# Designing a minibinder for a CarD family regulator

The target is a CarD family transcriptional regulator from Oceanithermus.

Target sequence: MAAMGFNVGDPVVYPAQGGGYIREIAEREVMGERNTYYVIELLRKPGTIMVPVEKAERLGLRPPLAGADRDALVRALGEARDLASGWPARQREIGRALSESDPLELARMLASLHRRHQLRPLSGTEHQQYRELVGILSEELALAENGDLQAAEAYLTERLNALADEA

Starting binder: MISREFLDRLFSILLESYIELLKSRKLPDRDVVLIIRYSDGKTKVILDFKEDEPEVEVPIKEGESIEEIAEELKRRLEEVI

Backbone model:
């Protein structure tokens, strides 16, 4: 049984807010109560998150996907679906994926937008959503390896194009 | 641009002030994730309550003390809570 514990320097992902590295494990005492926090420096969007150590797992703090889970993420880039033809329904589909922050569903949504873009122009909003999905998934892949966002984005783009060509 | 050490001290002061505020008002114990993000000339403090994500934004002026910034952020947090 692994207690969910991270050390300084560990890569982590906080769902919906992004991922980064544990910079510090800090203690704070307030009104006689001592609490411990992970201090996380975000990789893609600059910023800092403090997450209570005792609540980290329940709040969804996790390591980046590795092994079979990473392989599943990469496979999901080939699992494009047809998005709703109507704009309001399509926006709800995209918004739900972004808010739920399940890496596999995010990958499938990216693949679905990628396929749609091959067939017709995306709207300005859809372009922003596409870039956000690329950013989120590139961050996940980068954190699993060496933190190189540019390399991860290049890999992600290459995989998307290769899988689209296999159709 | 503000230094990382300044942001770290601000973060610690805000967390302590926020916890004290919750206790002084006898508000429910809630999970709190404090996010500091910055863009050119501005710093945002985001409190993640998991249901609502209220934002409090304060520009950081040069020469402003950490205490002055924290007091302004605390005042704005009181309006959200």
């Amino acid at each position: 049984m692994a207690a969910m514990g991270f050390n300084v320097g560990d890569p982590v992902v906080y769902p919906a807010q992004g991922g980064g590295y544990i910079r510090e494990i800090a203690e704070r005492e307030v009104m006689g109560e001592r609490n411990t926090y992970y201090v996380i420096e975000l990789l893609r969007k600059p910023g800092t998150i403090m997450v209570p150590v005792e609540k980290a797992e329940r709040l969804g703090l996790r390591p980046p996907l590795a092994g079979a889970d990473r392989d599943a993420l990469v496979r999901a880039l080939g699992e494009a679906r047809d998005l709703a033809s109507g704009w309001p329904a399509r926006q709800r589909e995209i918004g739900r994926a972004l808010s739920e922050s399940d890496p596999l569903e995010l990958a499938r949504m990216l693949a679905s937008l990628h396929r749609r873009h091959q067939l017709r122009p995306l709207s300005g909003t859809e372009h922003q959503q596409y870039r956000e999905l690329v950013g989120i998934l590139s961050e996940e892949l980068a954190l699993a390896e060496n933190g190189d966002l540019q390399a991860a984005e290049a890999y992600l783009t290459e995989r998307l194009n290769a899988l689209a060509d296999e159709a | 641009m503000i230094s990382r050490e300044f942001l770290d001290r601000l973060f610690s002061i805000l967390l302590e002030s926020y916890i004290e505020l919750l206790k002084s008002r006898k508000l429910p114990d809630r999970d709190v994730v404090l996010i500091i993000r910055y863009s050119d000339g501005k710093t945002k403090v985001i409190l993640d309550f998991k249901e609502d994500e209220p934002e409090v934004e304060v520009p950081i002026k040069e020469g402003e003390s950490i205490e002055e910034i924290a007091e302004e952020l605390k005042r704005r947090l009181e309006e959200v809570i």

All structures and binding outcomes here are computed predictions, with no measurements behind them.

## What does Arg37Phe do?

Arg37Phe is predicted to impair binding, so the starting design stays. Arg37, on the binder's first strand, hydrogen bonds to the backbone of target Gln17. Phenylalanine rests against target Leu42 and Lys45 instead, which apparently fails to repay the lost bond.

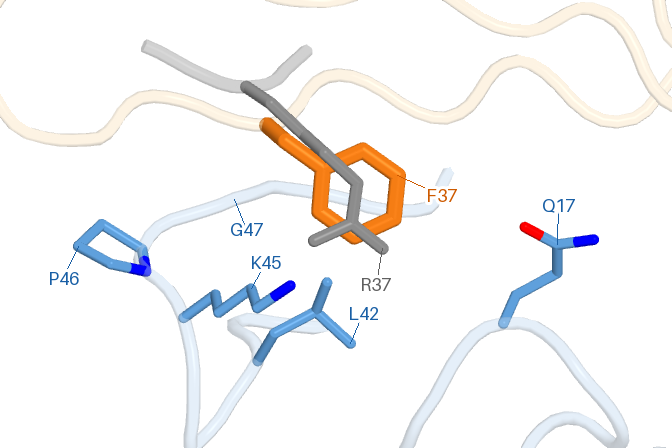
Arg37Phe, with the old side chain gray, the new one orange, and target Gln17, Leu42 and Lys45 blue. Throughout, dashed lines are the polar contacts of just the one model drawn; a bond that most other predictions lack is treated as absent in the text.

## How does Leu34Phe fare?

Leu34Phe is predicted to boost binding and is carried forward. This first-strand position keeps its backbone hydrogen bond to target Met50, while the new ring settles against that methionine and target Tyr37. The larger side chain probably covers this hydrophobic patch more fully.

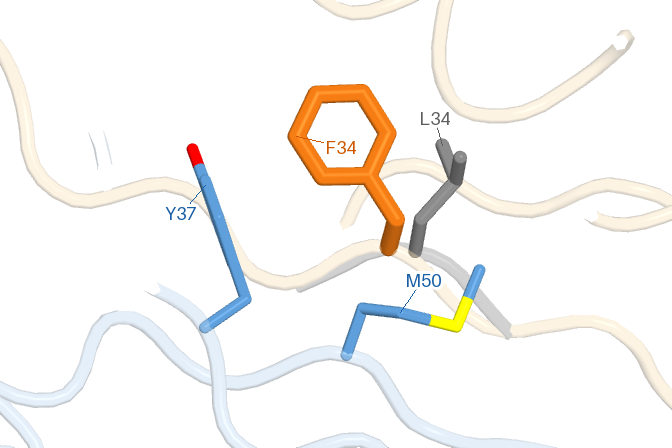
Leu34Phe beside target Tyr37 and Met50.

## Does Glu51Ser change anything?

Predicted binding is about the same with Glu51Ser, which is not kept. Neither side chain at this binder loop position touches the target consistently.

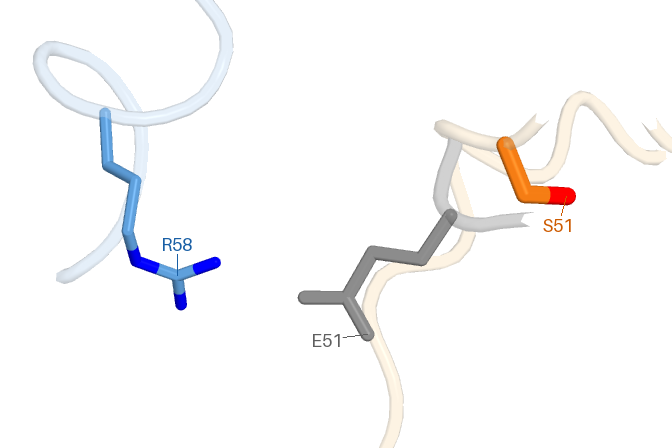
Glu51Ser with target Arg58.

## What happens with Leu15Asp?

By the model, Leu15Asp makes the binder less likely to bind, and it is dropped. From the binder's first helix, leucine reaches target Arg28, Val30, Asn35 and Tyr37, whereas aspartate retains only Val30. A short, charged group seems poorly suited to a spot that offers nonpolar packing.

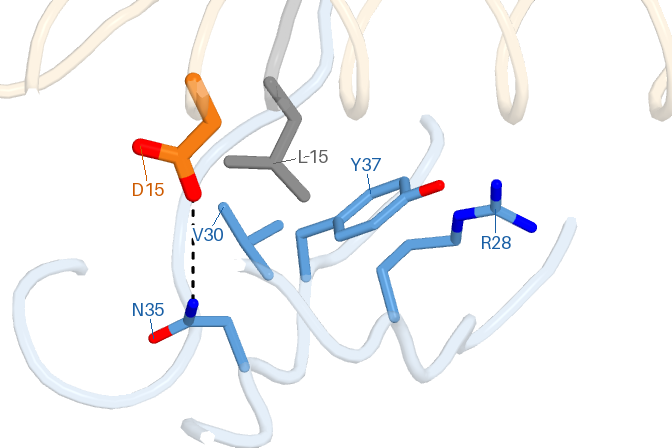
Leu15Asp among target Arg28, Val30, Asn35 and Tyr37.

## What about Tyr38Glu?

Tyr38Glu is predicted to improve binding, and joins Phe34 in the best design so far. Old and new residues on the binder's first strand both touch target Pro46 and share a backbone hydrogen bond with it, so the contacts leave the gain unexplained.

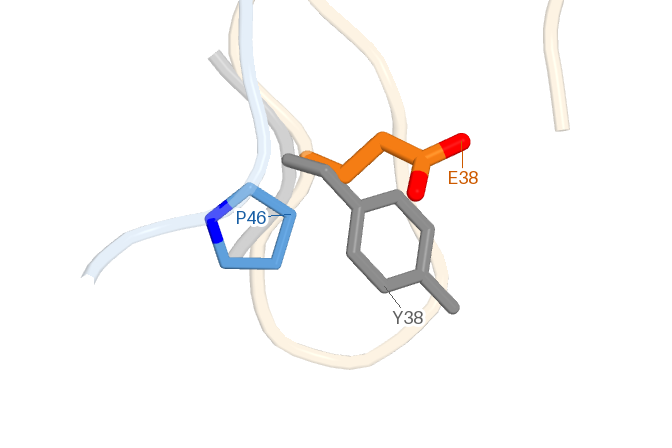
Tyr38Glu next to target Pro46.

## Does Asp31Ala matter?

Asp31Ala leaves predicted binding essentially unchanged, so aspartate stays. The binder loop gives up a salt bridge to target Arg58 and contact with Leu59, while alanine meets target Lys55. A new backbone hydrogen bond from binder Val32 to target Tyr37 may help compensate.

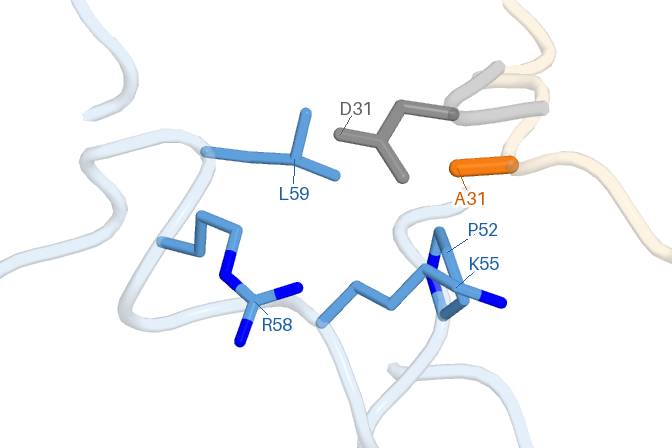
Asp31Ala near target Lys55, Arg58 and Leu59.

## How does Ile35Thr compare?

Ile35Thr is predicted to diminish binding and is set aside. Isoleucine on the binder's first strand nestles against target Gln17 and Ile49, which threonine only grazes. Being smaller and more polar, it probably fills this space less well.

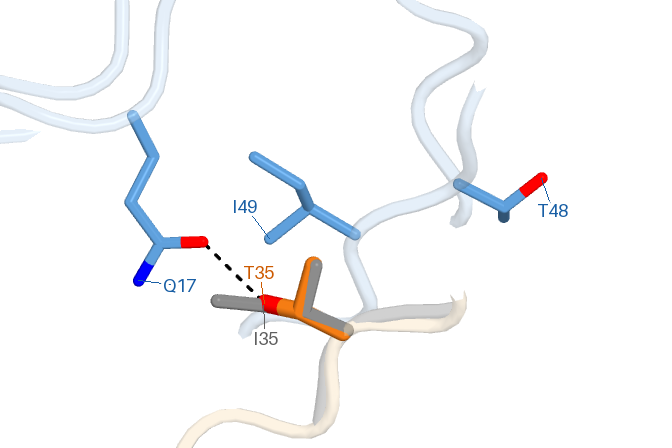
Ile35Thr with target Gln17, Thr48 and Ile49.

## What comes of Ile19Met/Lys23Asn/Ile36Tyr?

Together, these substitutions are predicted to impair binding, and none is kept. On the binder's first helix, Met19 touches target Val30 as isoleucine did, but Asn23 loses lysine's salt bridge to target Glu33 and only brushes Met31. On the first strand, Tyr36 preserves the backbone bond to target Thr48 but loses isoleucine's packing against Met50. Either site could be responsible, and this design cannot separate them.

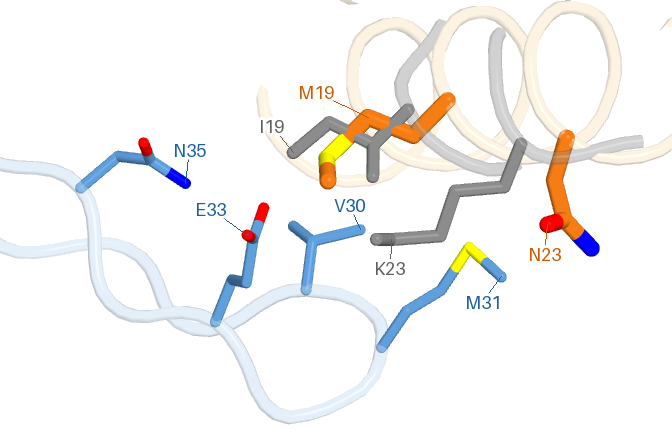
Ile19Met and Lys23Asn near target Val30, Met31 and Glu33.

## What is the effect of Asp8Phe?

Asp8Phe is predicted to diminish binding sharply and is discarded. Aspartate on the binder's first helix sits near the like-charged target Glu24. Phenylalanine touches target Glu24, Ala26, Arg28, Val39 and Met50, yet binder Ser12 loses its hydrogen bond to Arg28, and binder Arg4 loses contact with target Arg23. The bulky ring may disturb how the helix sits on this partly charged surface, despite the added packing.

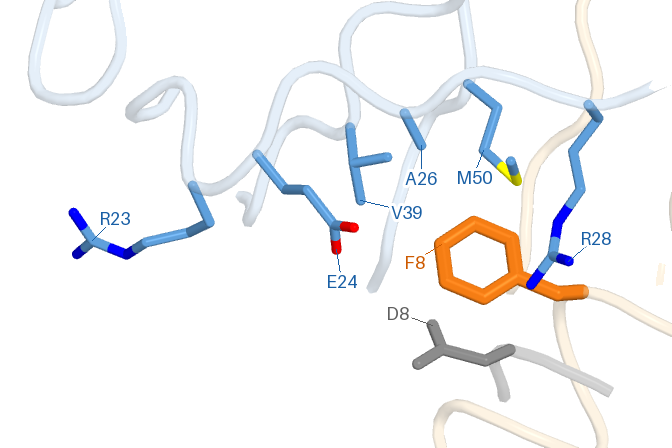
Asp8Phe amid target Glu24, Ala26, Arg28, Val39 and Met50.

## Where does Val33Ala lead?

With Val33Ala, the design is more likely to bind, by the model, and becomes the best so far. Alanine on the binder's first strand still touches target Tyr14 and Val51. Binder Asp48, on the second strand, now lies against Tyr14 and hydrogen bonds to it, suggesting that the smaller side chain allows a closer fit.

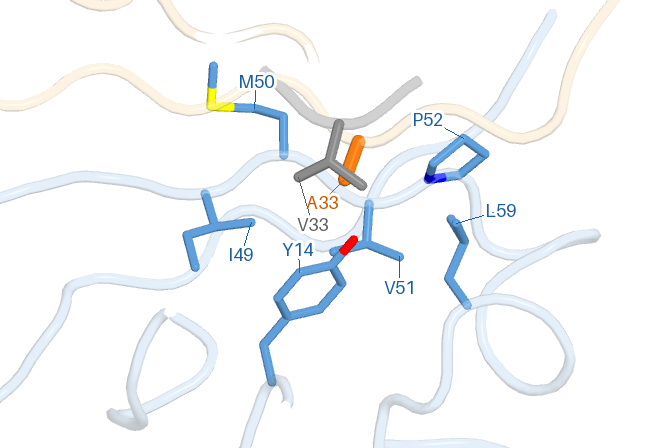
Val33Ala with target Tyr14, Val51 and nearby residues.

## How does Asp8Glu turn out?

Asp8Glu makes little difference to predicted binding, so aspartate remains. In the current design, binder Asp8 forms a salt bridge with target Arg23. Glutamate loses it and stays near target Glu24. Set beside Asp8Phe, this suggests that staying polar matters more here than that particular bridge.

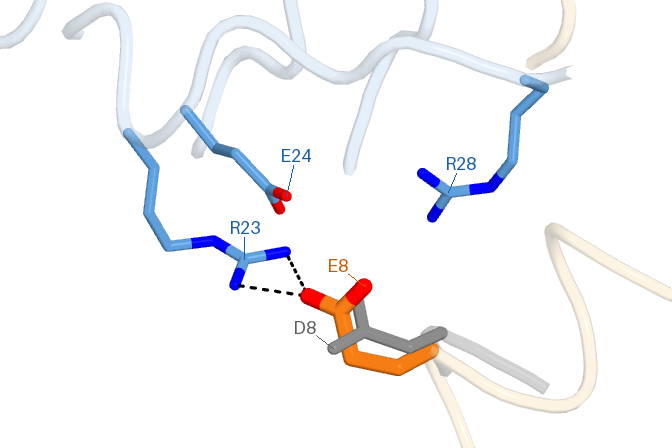
Asp8Glu near target Arg23, Glu24 and Arg28.

## What does Leu7Glu/Leu15Ile/Leu47His do?

This combination is predicted to boost binding, and all three substitutions are carried forward. On the binder's first helix, Leu7 only skims target Thr48, while Glu7 packs against it, hydrogen bonds to it and forms a salt bridge with target Arg23. Binder Ile15 stays hydrophobic, keeping target Tyr37 and trading Arg28 for Val30. Position 47, on the second strand, has no lasting target contact before or after. The polar bonds of Glu7 are a plausible explanation, but no design tests that substitution alone.

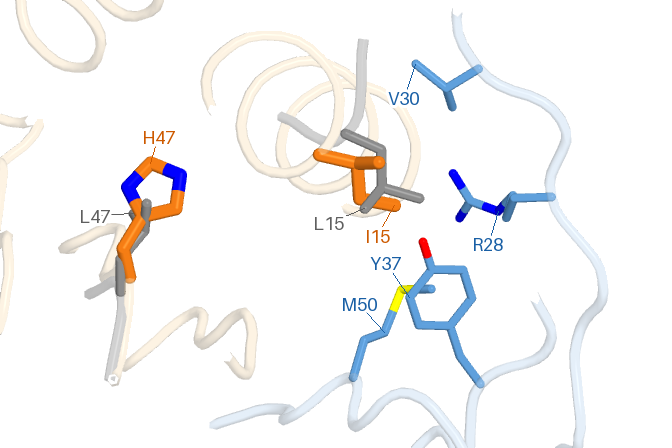
Leu15Ile and Leu47His, with target Arg28, Val30, Tyr37 and Met50.

## What follows from Lys23Arg/Asp29Gln/Arg30Pro?

This design is far less likely to bind, by the model, and is dropped. Like lysine, binder Arg23 forms a salt bridge with target Glu33 and a hydrogen bond to the backbone of Met31. The binder loop, however, lets go of target Lys55, losing both the salt bridge from Asp29 and the backbone hydrogen bond from Arg30. Glutamine lacks the charge, and proline may restrict the loop's shape.

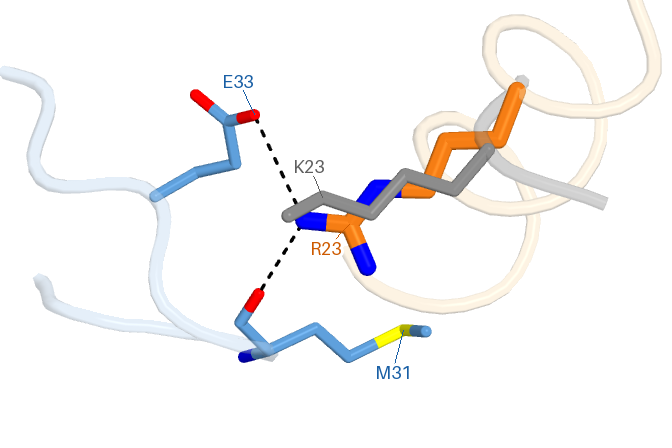
Lys23Arg beside target Met31 and Glu33.

## Does Asp31Ser make a difference?

Predicted binding holds about level with Asp31Ser, which is not adopted. Serine in the binder loop still touches target Arg58 and Leu59 but cannot form the salt bridge to Arg58. As with alanine, that bridge appears dispensable.

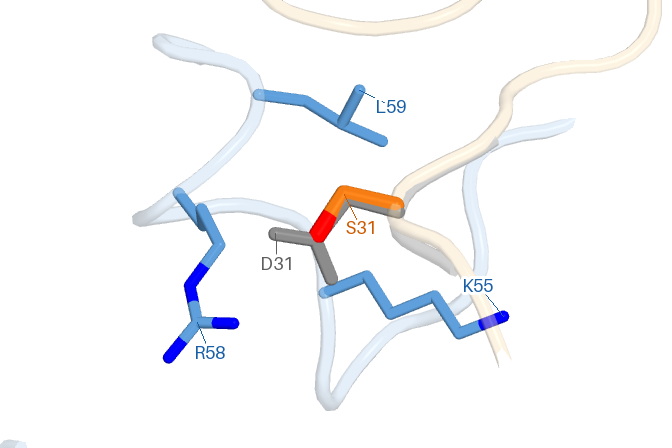
Asp31Ser with target Lys55, Arg58 and Leu59.

## What about Lys23Arg alone?

Lys23Arg is predicted to leave binding much as it is, so lysine stays. Both positive side chains on the binder helix pair with target Glu33 and hydrogen bond to the backbone of Met31. This points to Asp29Gln, Arg30Pro or both as the likely source of the earlier large drop.

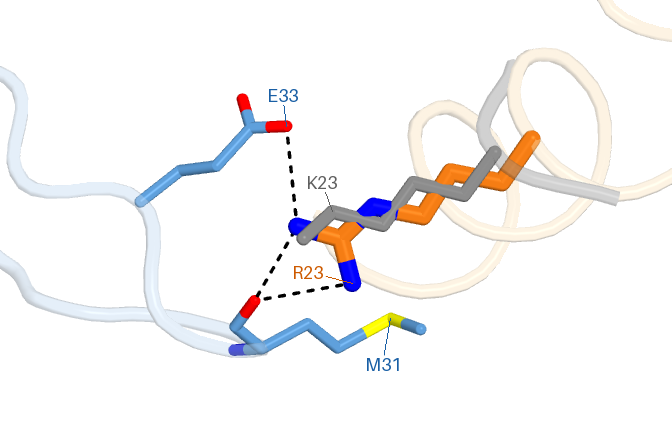
Lys23Arg with target Met31 and Glu33.

## Which design comes out on top?

The best design carries Leu7Glu/Leu15Ile/Val33Ala/Leu34Phe/Tyr38Glu/Leu47His. By the model, it is far more likely to bind than the starting design, and its interface is predicted with confidence.

Final binder: MISREFEDRLFSILIESYIELLKSRKLPDRDVAFIIRESDGKTKVIHDFKEDEPEVEVPIKEGESIEEIAEELKRRLEEVI

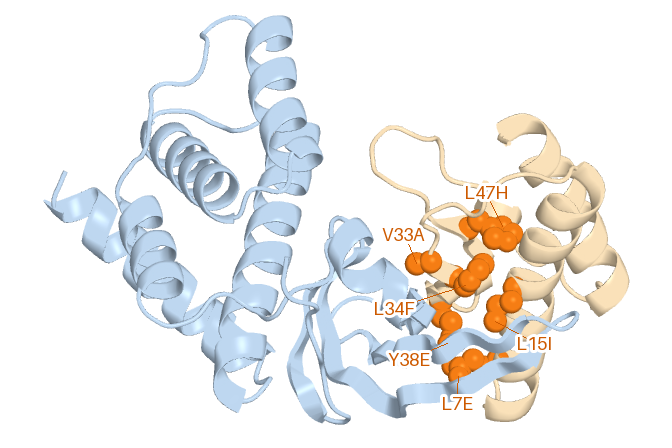
The final complex, with the target pale blue, the binder pale orange and the substituted side chains as orange spheres.

## What does this target want from a binder?

The predictions favor a binder strand whose positions 34, 36 and 38 pair with the backbone of target Met50, Thr48 and Pro46. Along it, they prefer a small alanine at 33, an aromatic ring at 34 and isoleucine over threonine at 35. Hydrogen-bonding arginine fares better than phenylalanine at 37, and glutamate is favored at 38 for unclear reasons.

On the binder's first helix, they favor a hydrophobic residue at 15, facing target Val30 and Tyr37. Glutamate at 7, opposite target Arg23, and a positive charge at 23, opposite target Glu33, also look useful, though that evidence comes from combined substitutions. Aspartate at 15 and especially phenylalanine at 8 are disfavored.

In the binder's loops, positions 31 and 51 tolerate the small residues tried. The predictions argue against combining glutamine at 29 with proline at 30, and favor keeping Asp29 and Arg30 in contact with target Lys55.